The target is an autotransporter domain-containing protein from Leptotrichia sp. oral taxon 847.

Target sequence: MLNKLRDIRGKIAATGKEAKSSVYLDYVTNLVYTTPSFAGFTAFVSPGNEYEKHTAKTGYDNTFTIWTGAGYKKSFEISIGTITLNPSVKYSALERYTSKTKSAKKTTERNELRTGITVSLTAK

Starting binder: GEYTLTIIPEPTLVNTRLTRTDENGKERTATYNRSGTRLLIYFARDGEPPPKPLADYFADAAASEAGEAADEAALEATLDAEDAN

All structures and outcomes here are computed, and none has been checked by experiment.

Problem: The first candidate carries p.Ile8Thr and p.Glu68Arg. Binder Ile8 rests on target Thr118, while Glu68 forms a salt bridge with target Arg96 and lies against Arg110. How does it compare with the start?

Solution: It is a better predicted binder and becomes the reference. Thr8 adds a hydrogen bond to target Thr118, and Arg68 packs against target Leu94, Arg96 and Arg110. These gains may outweigh the like charges, though neither edit is tested alone.

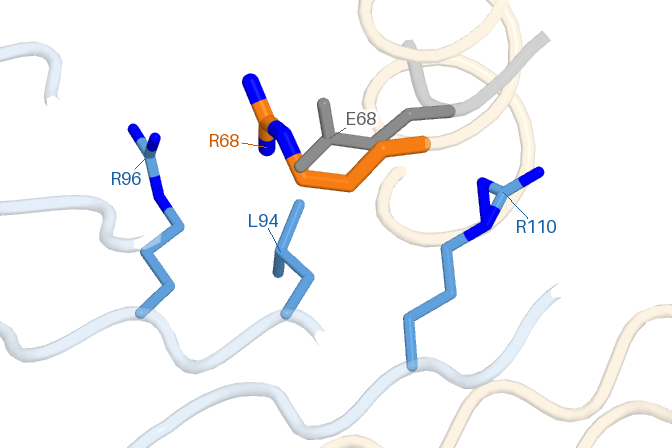
Edit p.Glu68Arg near target Leu94, Arg96 and Arg110, with the old side chain gray, the new orange and target residues blue. Only one of the repeated predictions is pictured each time, with dashes for its possible hydrogen bonds; the text counts only contacts that most of the models share.

Problem: Next come p.Gly1Thr, p.Tyr57Arg, p.Asp71Phe and p.Glu72Gln. Gly1 grazes the target's C-terminus, Tyr57 rests on target Val32 and Phe44, and Asp71 and Glu72 pair with target Arg110 and Arg96, respectively. What follows?

Solution: The candidate is a far poorer predicted binder. The pose shifts, Arg57 and Phe71 find no lasting contact, and Gln72 hydrogen-bonds to target Arg110. Losing both aromatic packing and acidic partners for the arginines probably contributes.

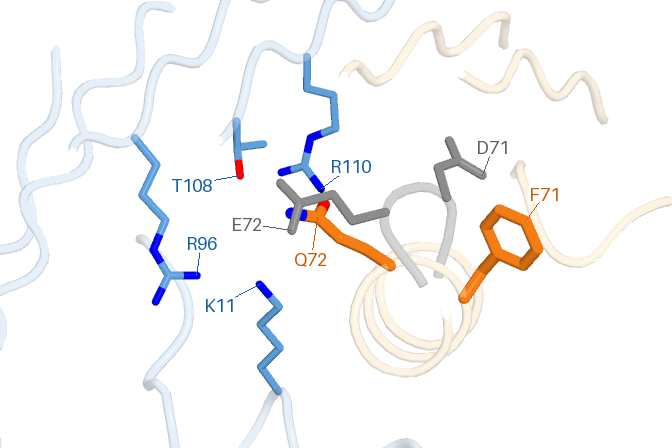
Edits p.Glu72Gln and p.Asp71Phe near target Arg96, Thr108 and Arg110.

Problem: Leu54 lacks a stable contact, and Asp60 forms salt bridges with target Lys90 and Arg114. What do p.Leu54Thr and p.Asp60Asn do?

Solution: Predicted binding is about the same, so the reference stays. Thr54 brushes target Lys90, while Asn60 hydrogen-bonds to it and packs on target Trp67, perhaps compensating for the lost charge.

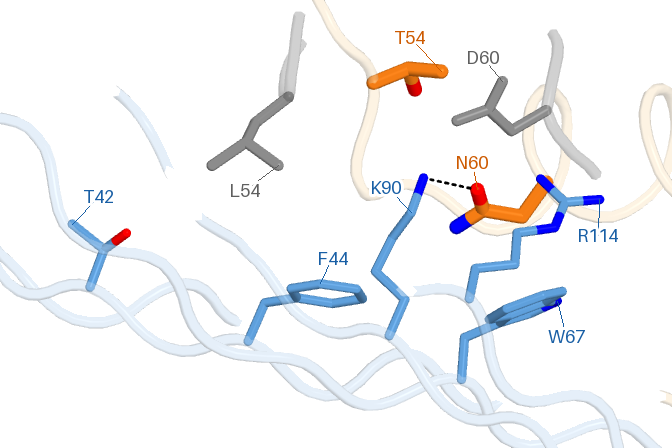
Edits p.Asp60Asn and p.Leu54Thr near target Trp67, Lys90 and Arg114.

Problem: Ile7 pairs backbones with target Val119, and Arg68 lies against target Leu94, Arg96 and Arg110. How do p.Ile7Val and p.Arg68Asn fare?

Solution: They leave a comparable predicted binder, although the pose moves. Val7 keeps the pairing, and Asn68 touches target Arg110 and hydrogen-bonds to Glu112. Arginine seems dispensable here.

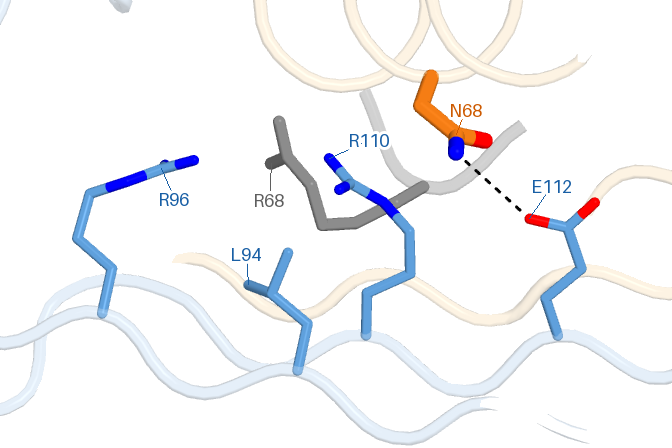
Edit p.Arg68Asn near target Arg96, Arg110 and Glu112.

Problem: Thr16 leans on target Arg110, and Tyr57 on target Val32 and Phe44. What comes of p.Thr16Glu with p.Tyr57Ala?

Solution: A much poorer predicted binder results. Glu16 gains a salt bridge to target Arg110, but binder Asp71 loses its own, Ala57 loses contact and the pose shifts. Removing the ring is again a suspect, though not isolated.

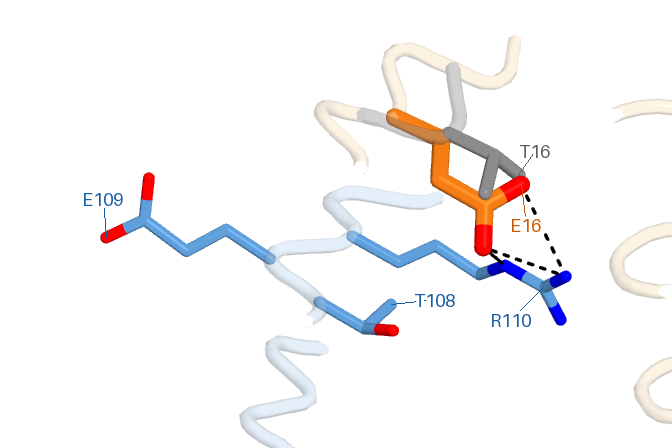
Edit p.Thr16Glu near target Thr108 and Arg110.

Problem: Pro11, within the binder's first strand, has a backbone hydrogen bond to target Thr115. What does p.Pro11Asn change?

Solution: This edit alone gives a better predicted binder and the new reference. The bond persists, binder Thr21 pairs with target Lys105, Leu18 packs on target Lys106, and Glu10 regains a salt bridge to target Arg114. Asparagine supplies the backbone NH that proline lacks, probably allowing more regular strand pairing.

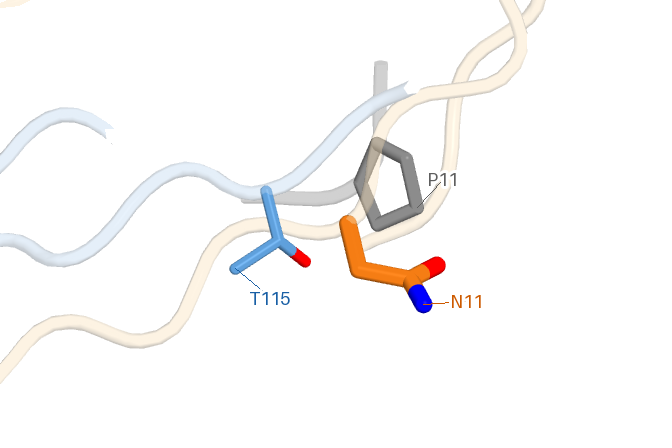
Edit p.Pro11Asn beside target Thr115.

Problem: Binder Tyr32 has no lasting contact with the target. Does p.Tyr32Leu matter?

Solution: The prediction hardly moves, presumably because Leu32 also stays off the interface.

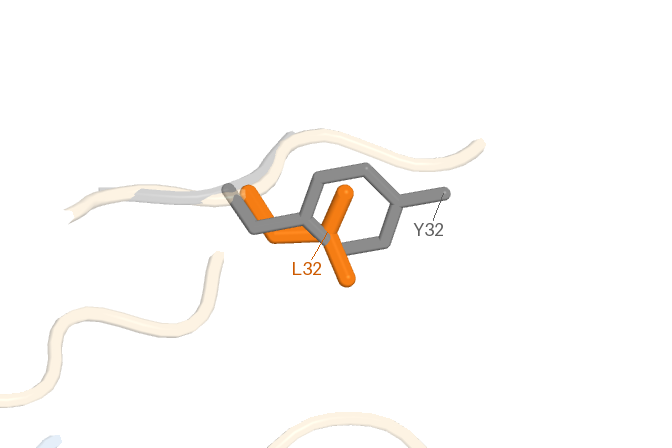
Edit p.Tyr32Leu, with no target residue close enough to draw.

Problem: In the reference, Leu54 now rests on target Val32. What about p.Leu54Met?

Solution: The candidate is an equivalent predicted binder. Met54 touches target Gly71 and Ser88 instead, apparently an even trade in packing.

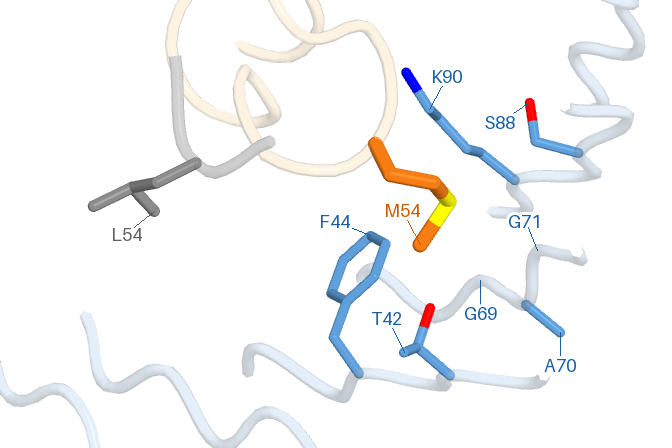
Edit p.Leu54Met near target Gly71 and Ser88, with the old binder laid onto the new pose.

Problem: Loop residue Phe58 grazes target Asn30. How does p.Phe58Tyr compare?

Solution: Predicted binding holds level. Tyr58 only skims target Arg6, Asp7, Asn30 and Val32, so its hydroxyl seems to add little.

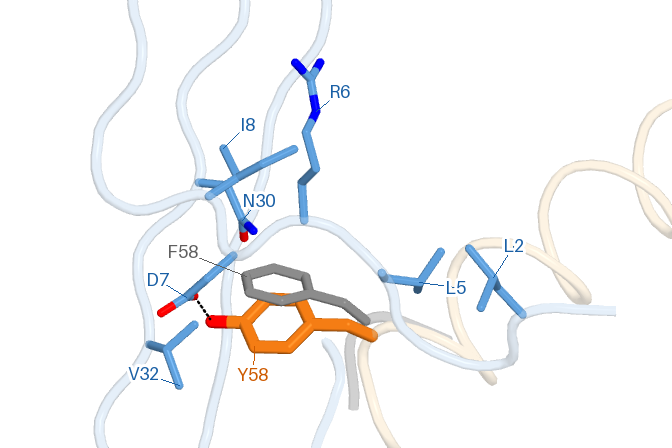
Edit p.Phe58Tyr near target Arg6, Asp7, Asn30 and Val32.

Problem: Ala63 brushes target Arg114, and Asn85 has no regular partner. What do p.Ala63Gly and p.Asn85Gln yield?

Solution: They yield a similar predicted binder, likely because both positions remain as marginal as before.

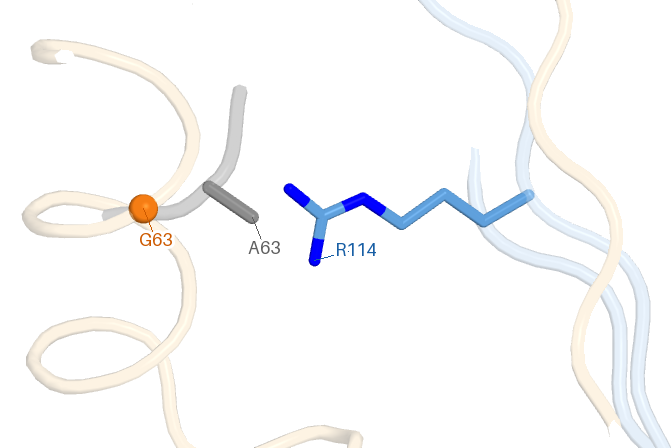
Edit p.Ala63Gly near target Arg114.

Problem: Helix residue Glu76 forms a salt bridge with target Lys106. What is the effect of p.Glu76Met?

Solution: The candidate is neither a better nor a poorer predicted binder. Met76 loses contact, as do binder Leu18 and Thr21, suggesting that this end of the interface tolerates loosening.

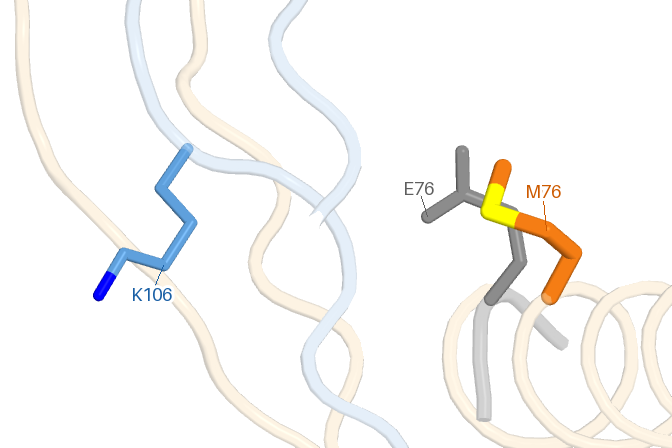
Edit p.Glu76Met near target Lys106.

Problem: Consider p.Thr4Met, p.Thr16Trp, p.Thr21His and p.Phe58Tyr. The threonines hydrogen-bond to target Thr122, Arg110 and the Lys105 backbone, respectively, while Phe58 grazes target Asn30. What happens?

Solution: The result is a far poorer predicted binder. Those hydrogen bonds vanish: Met4 merely brushes the target, Trp16 packs on target Thr108 and Arg110, and His21 on target Lys105. Since p.Phe58Tyr alone is neutral, losing the small, polar, strand-favoring threonines is the likelier cause.

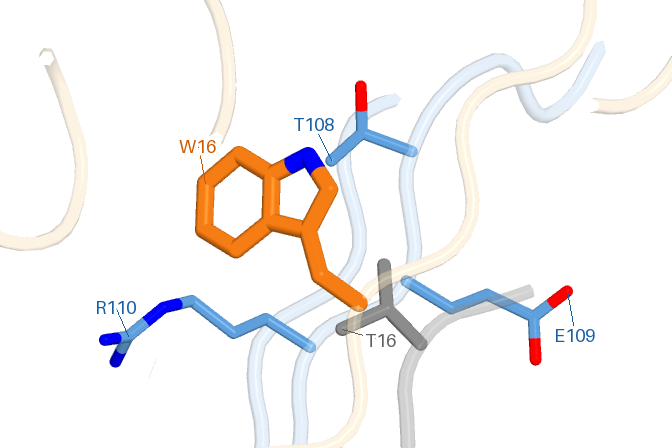
Edit p.Thr16Trp near target Thr108 and Arg110.

Problem: Ala61 lightly touches target Trp67. Where does p.Ala61Ile lead?

Solution: Predicted binding is essentially unchanged. Ile61 packs on the tryptophan, but binder Glu10 and Asp60 loosen their hold on target Arg114, possibly cancelling the gain.

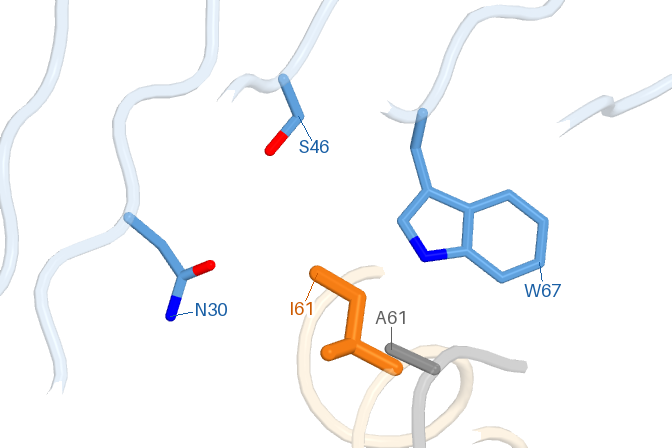
Edit p.Ala61Ile near target Trp67.

Problem: Val14 rests on target Arg110 and Glu112, and binder Arg34 sits near the like-charged Arg110. How do p.Val14Ser and p.Arg34Asp perform?

Solution: The candidate matches the reference as a predicted binder. Ser14 retains only target Glu112, and Asp34 finds no partner. Reduced repulsion may offset reduced packing.

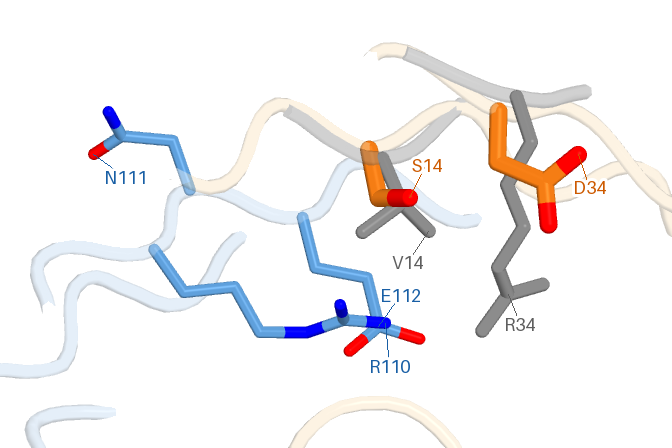
Edits p.Val14Ser and p.Arg34Asp near target Arg110 and Glu112.

Problem: Leu5 pairs backbones with target Leu121. What does p.Leu5Phe do?

Solution: It makes no real difference to predicted binding. Phe5 keeps the pairing, so another hydrophobic side chain seems acceptable.

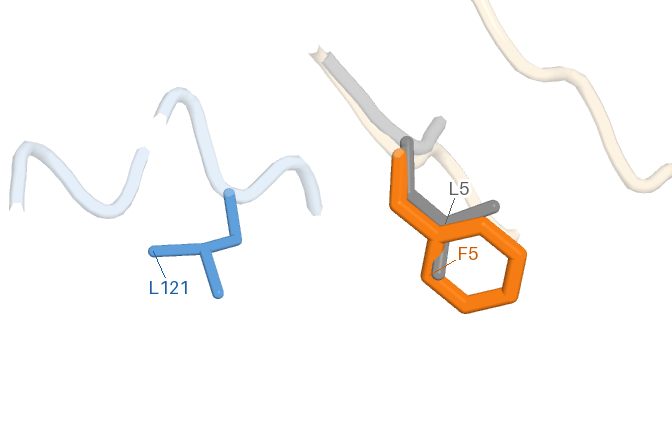
Edit p.Leu5Phe beside target Leu121.

Problem: A candidate combines p.Thr19Arg, p.Arg20Ala, p.Leu54Pro and p.Tyr57Phe. Thr19 pairs with target Thr107, Arg20 skims target Ala104 to Lys106, Leu54 touches target Val32, and Tyr57 touches Val32 and Phe44. How does it rank?

Solution: It is a poorer predicted binder. Arg19 keeps the pairing and Phe57 extends its packing to target Ser46 and Trp67, while Ala20 and Pro54 make no lasting contact. Proline may distort its strand, but the contacts single out no cause.

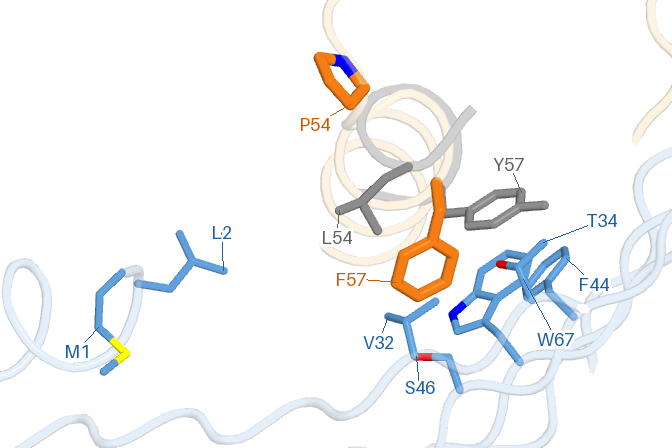
Edits p.Tyr57Phe and p.Leu54Pro near target Val32, Phe44, Ser46 and Trp67.

Problem: Take p.Glu48Gln, p.Phe58Tyr, p.Ala61Gly and p.Ala63Gly, all in loops. Glu48 has no stable partner, and the others graze target Asn30, Trp67 and Arg114, respectively. What is the outcome?

Solution: This is a better predicted binder, and it becomes the reference. Of the new residues, only Gly63 engages, through a backbone hydrogen bond to target Arg114, while binder Arg68 gains a salt bridge to target Glu112. Glycines may let the loop resettle, but p.Ala63Gly and p.Phe58Tyr brought no gain earlier, so no single edit earns the credit.

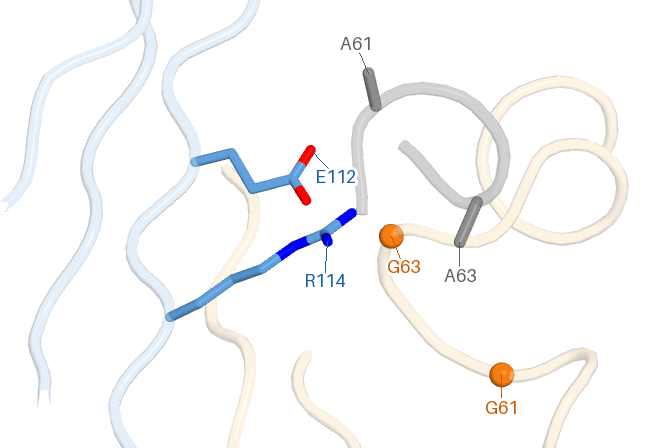
Edits p.Ala63Gly and p.Ala61Gly near target Glu112 and Arg114, with the old binder laid onto the new pose.

Problem: Tyr3, Leu5 and Ile7 pair backbones with target Ala123, Leu121 and Val119, and Glu10 lies against target Arg114. What follows from p.Tyr3Glu, p.Leu5Glu, p.Ile7Val and p.Glu10Tyr?

Solution: They make a much poorer predicted binder. The pairing survives and Tyr10 packs on target Arg114, but binder Gly63 and Thr12 lose that arginine. Glutamates may suit this hydrophobic stretch badly, though the contacts do not settle it.

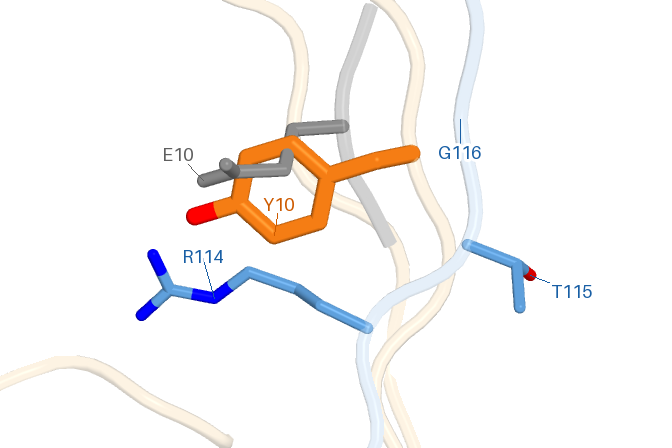
Edit p.Glu10Tyr near target Arg114.

The best design carries p.Ile8Thr, p.Pro11Asn, p.Glu48Gln, p.Phe58Tyr, p.Ala61Gly, p.Ala63Gly and p.Glu68Arg. It is a far better predicted binder than the start, with a confidently modelled interface.

Final binder: GEYTLTITPENTLVNTRLTRTDENGKERTATYNRSGTRLLIYFARDGQPPPKPLADYYADGAGSEAGRAADEAALEATLDAEDAN

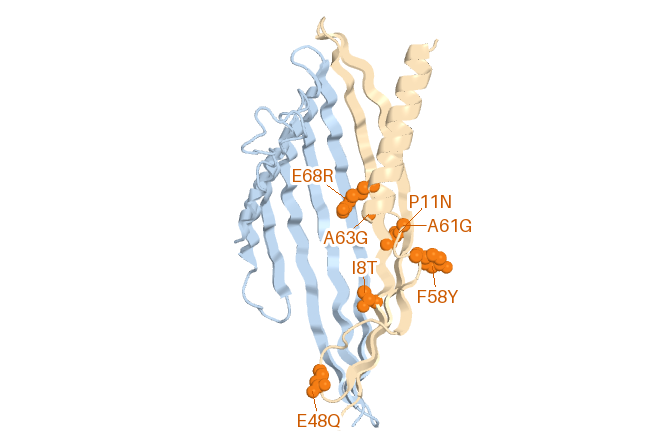
The whole final complex, with the target pale blue, the binder pale orange and changed side chains as orange spheres.

The predictions favor a long binder strand, residues 3 to 21, pairing backbones with target Lys105 to Ala123. It does better with asparagine than proline at binder position 11. The favored strand has hydrophobic side chains at 3, 5 and 7, and threonines at 4, 6 and 8 that hydrogen-bond to target Thr122, Ser120 and Thr118.

The binder's loop and helix cover the target's charged patch, with Gly63 at target Arg114, Arg68 at target Glu112, and Glu72 at target Arg96 and Arg110. Asparagine also appears tolerated at 68.

On evidence from combined edits only, the predictions discourage glutamates at 3 and 5, replacing the threonines at 4, 16 and 21, and removing the acids at 71 and 72. Every candidate replacing Tyr57 also fares worse, although that residue has no lasting target contact in the final model.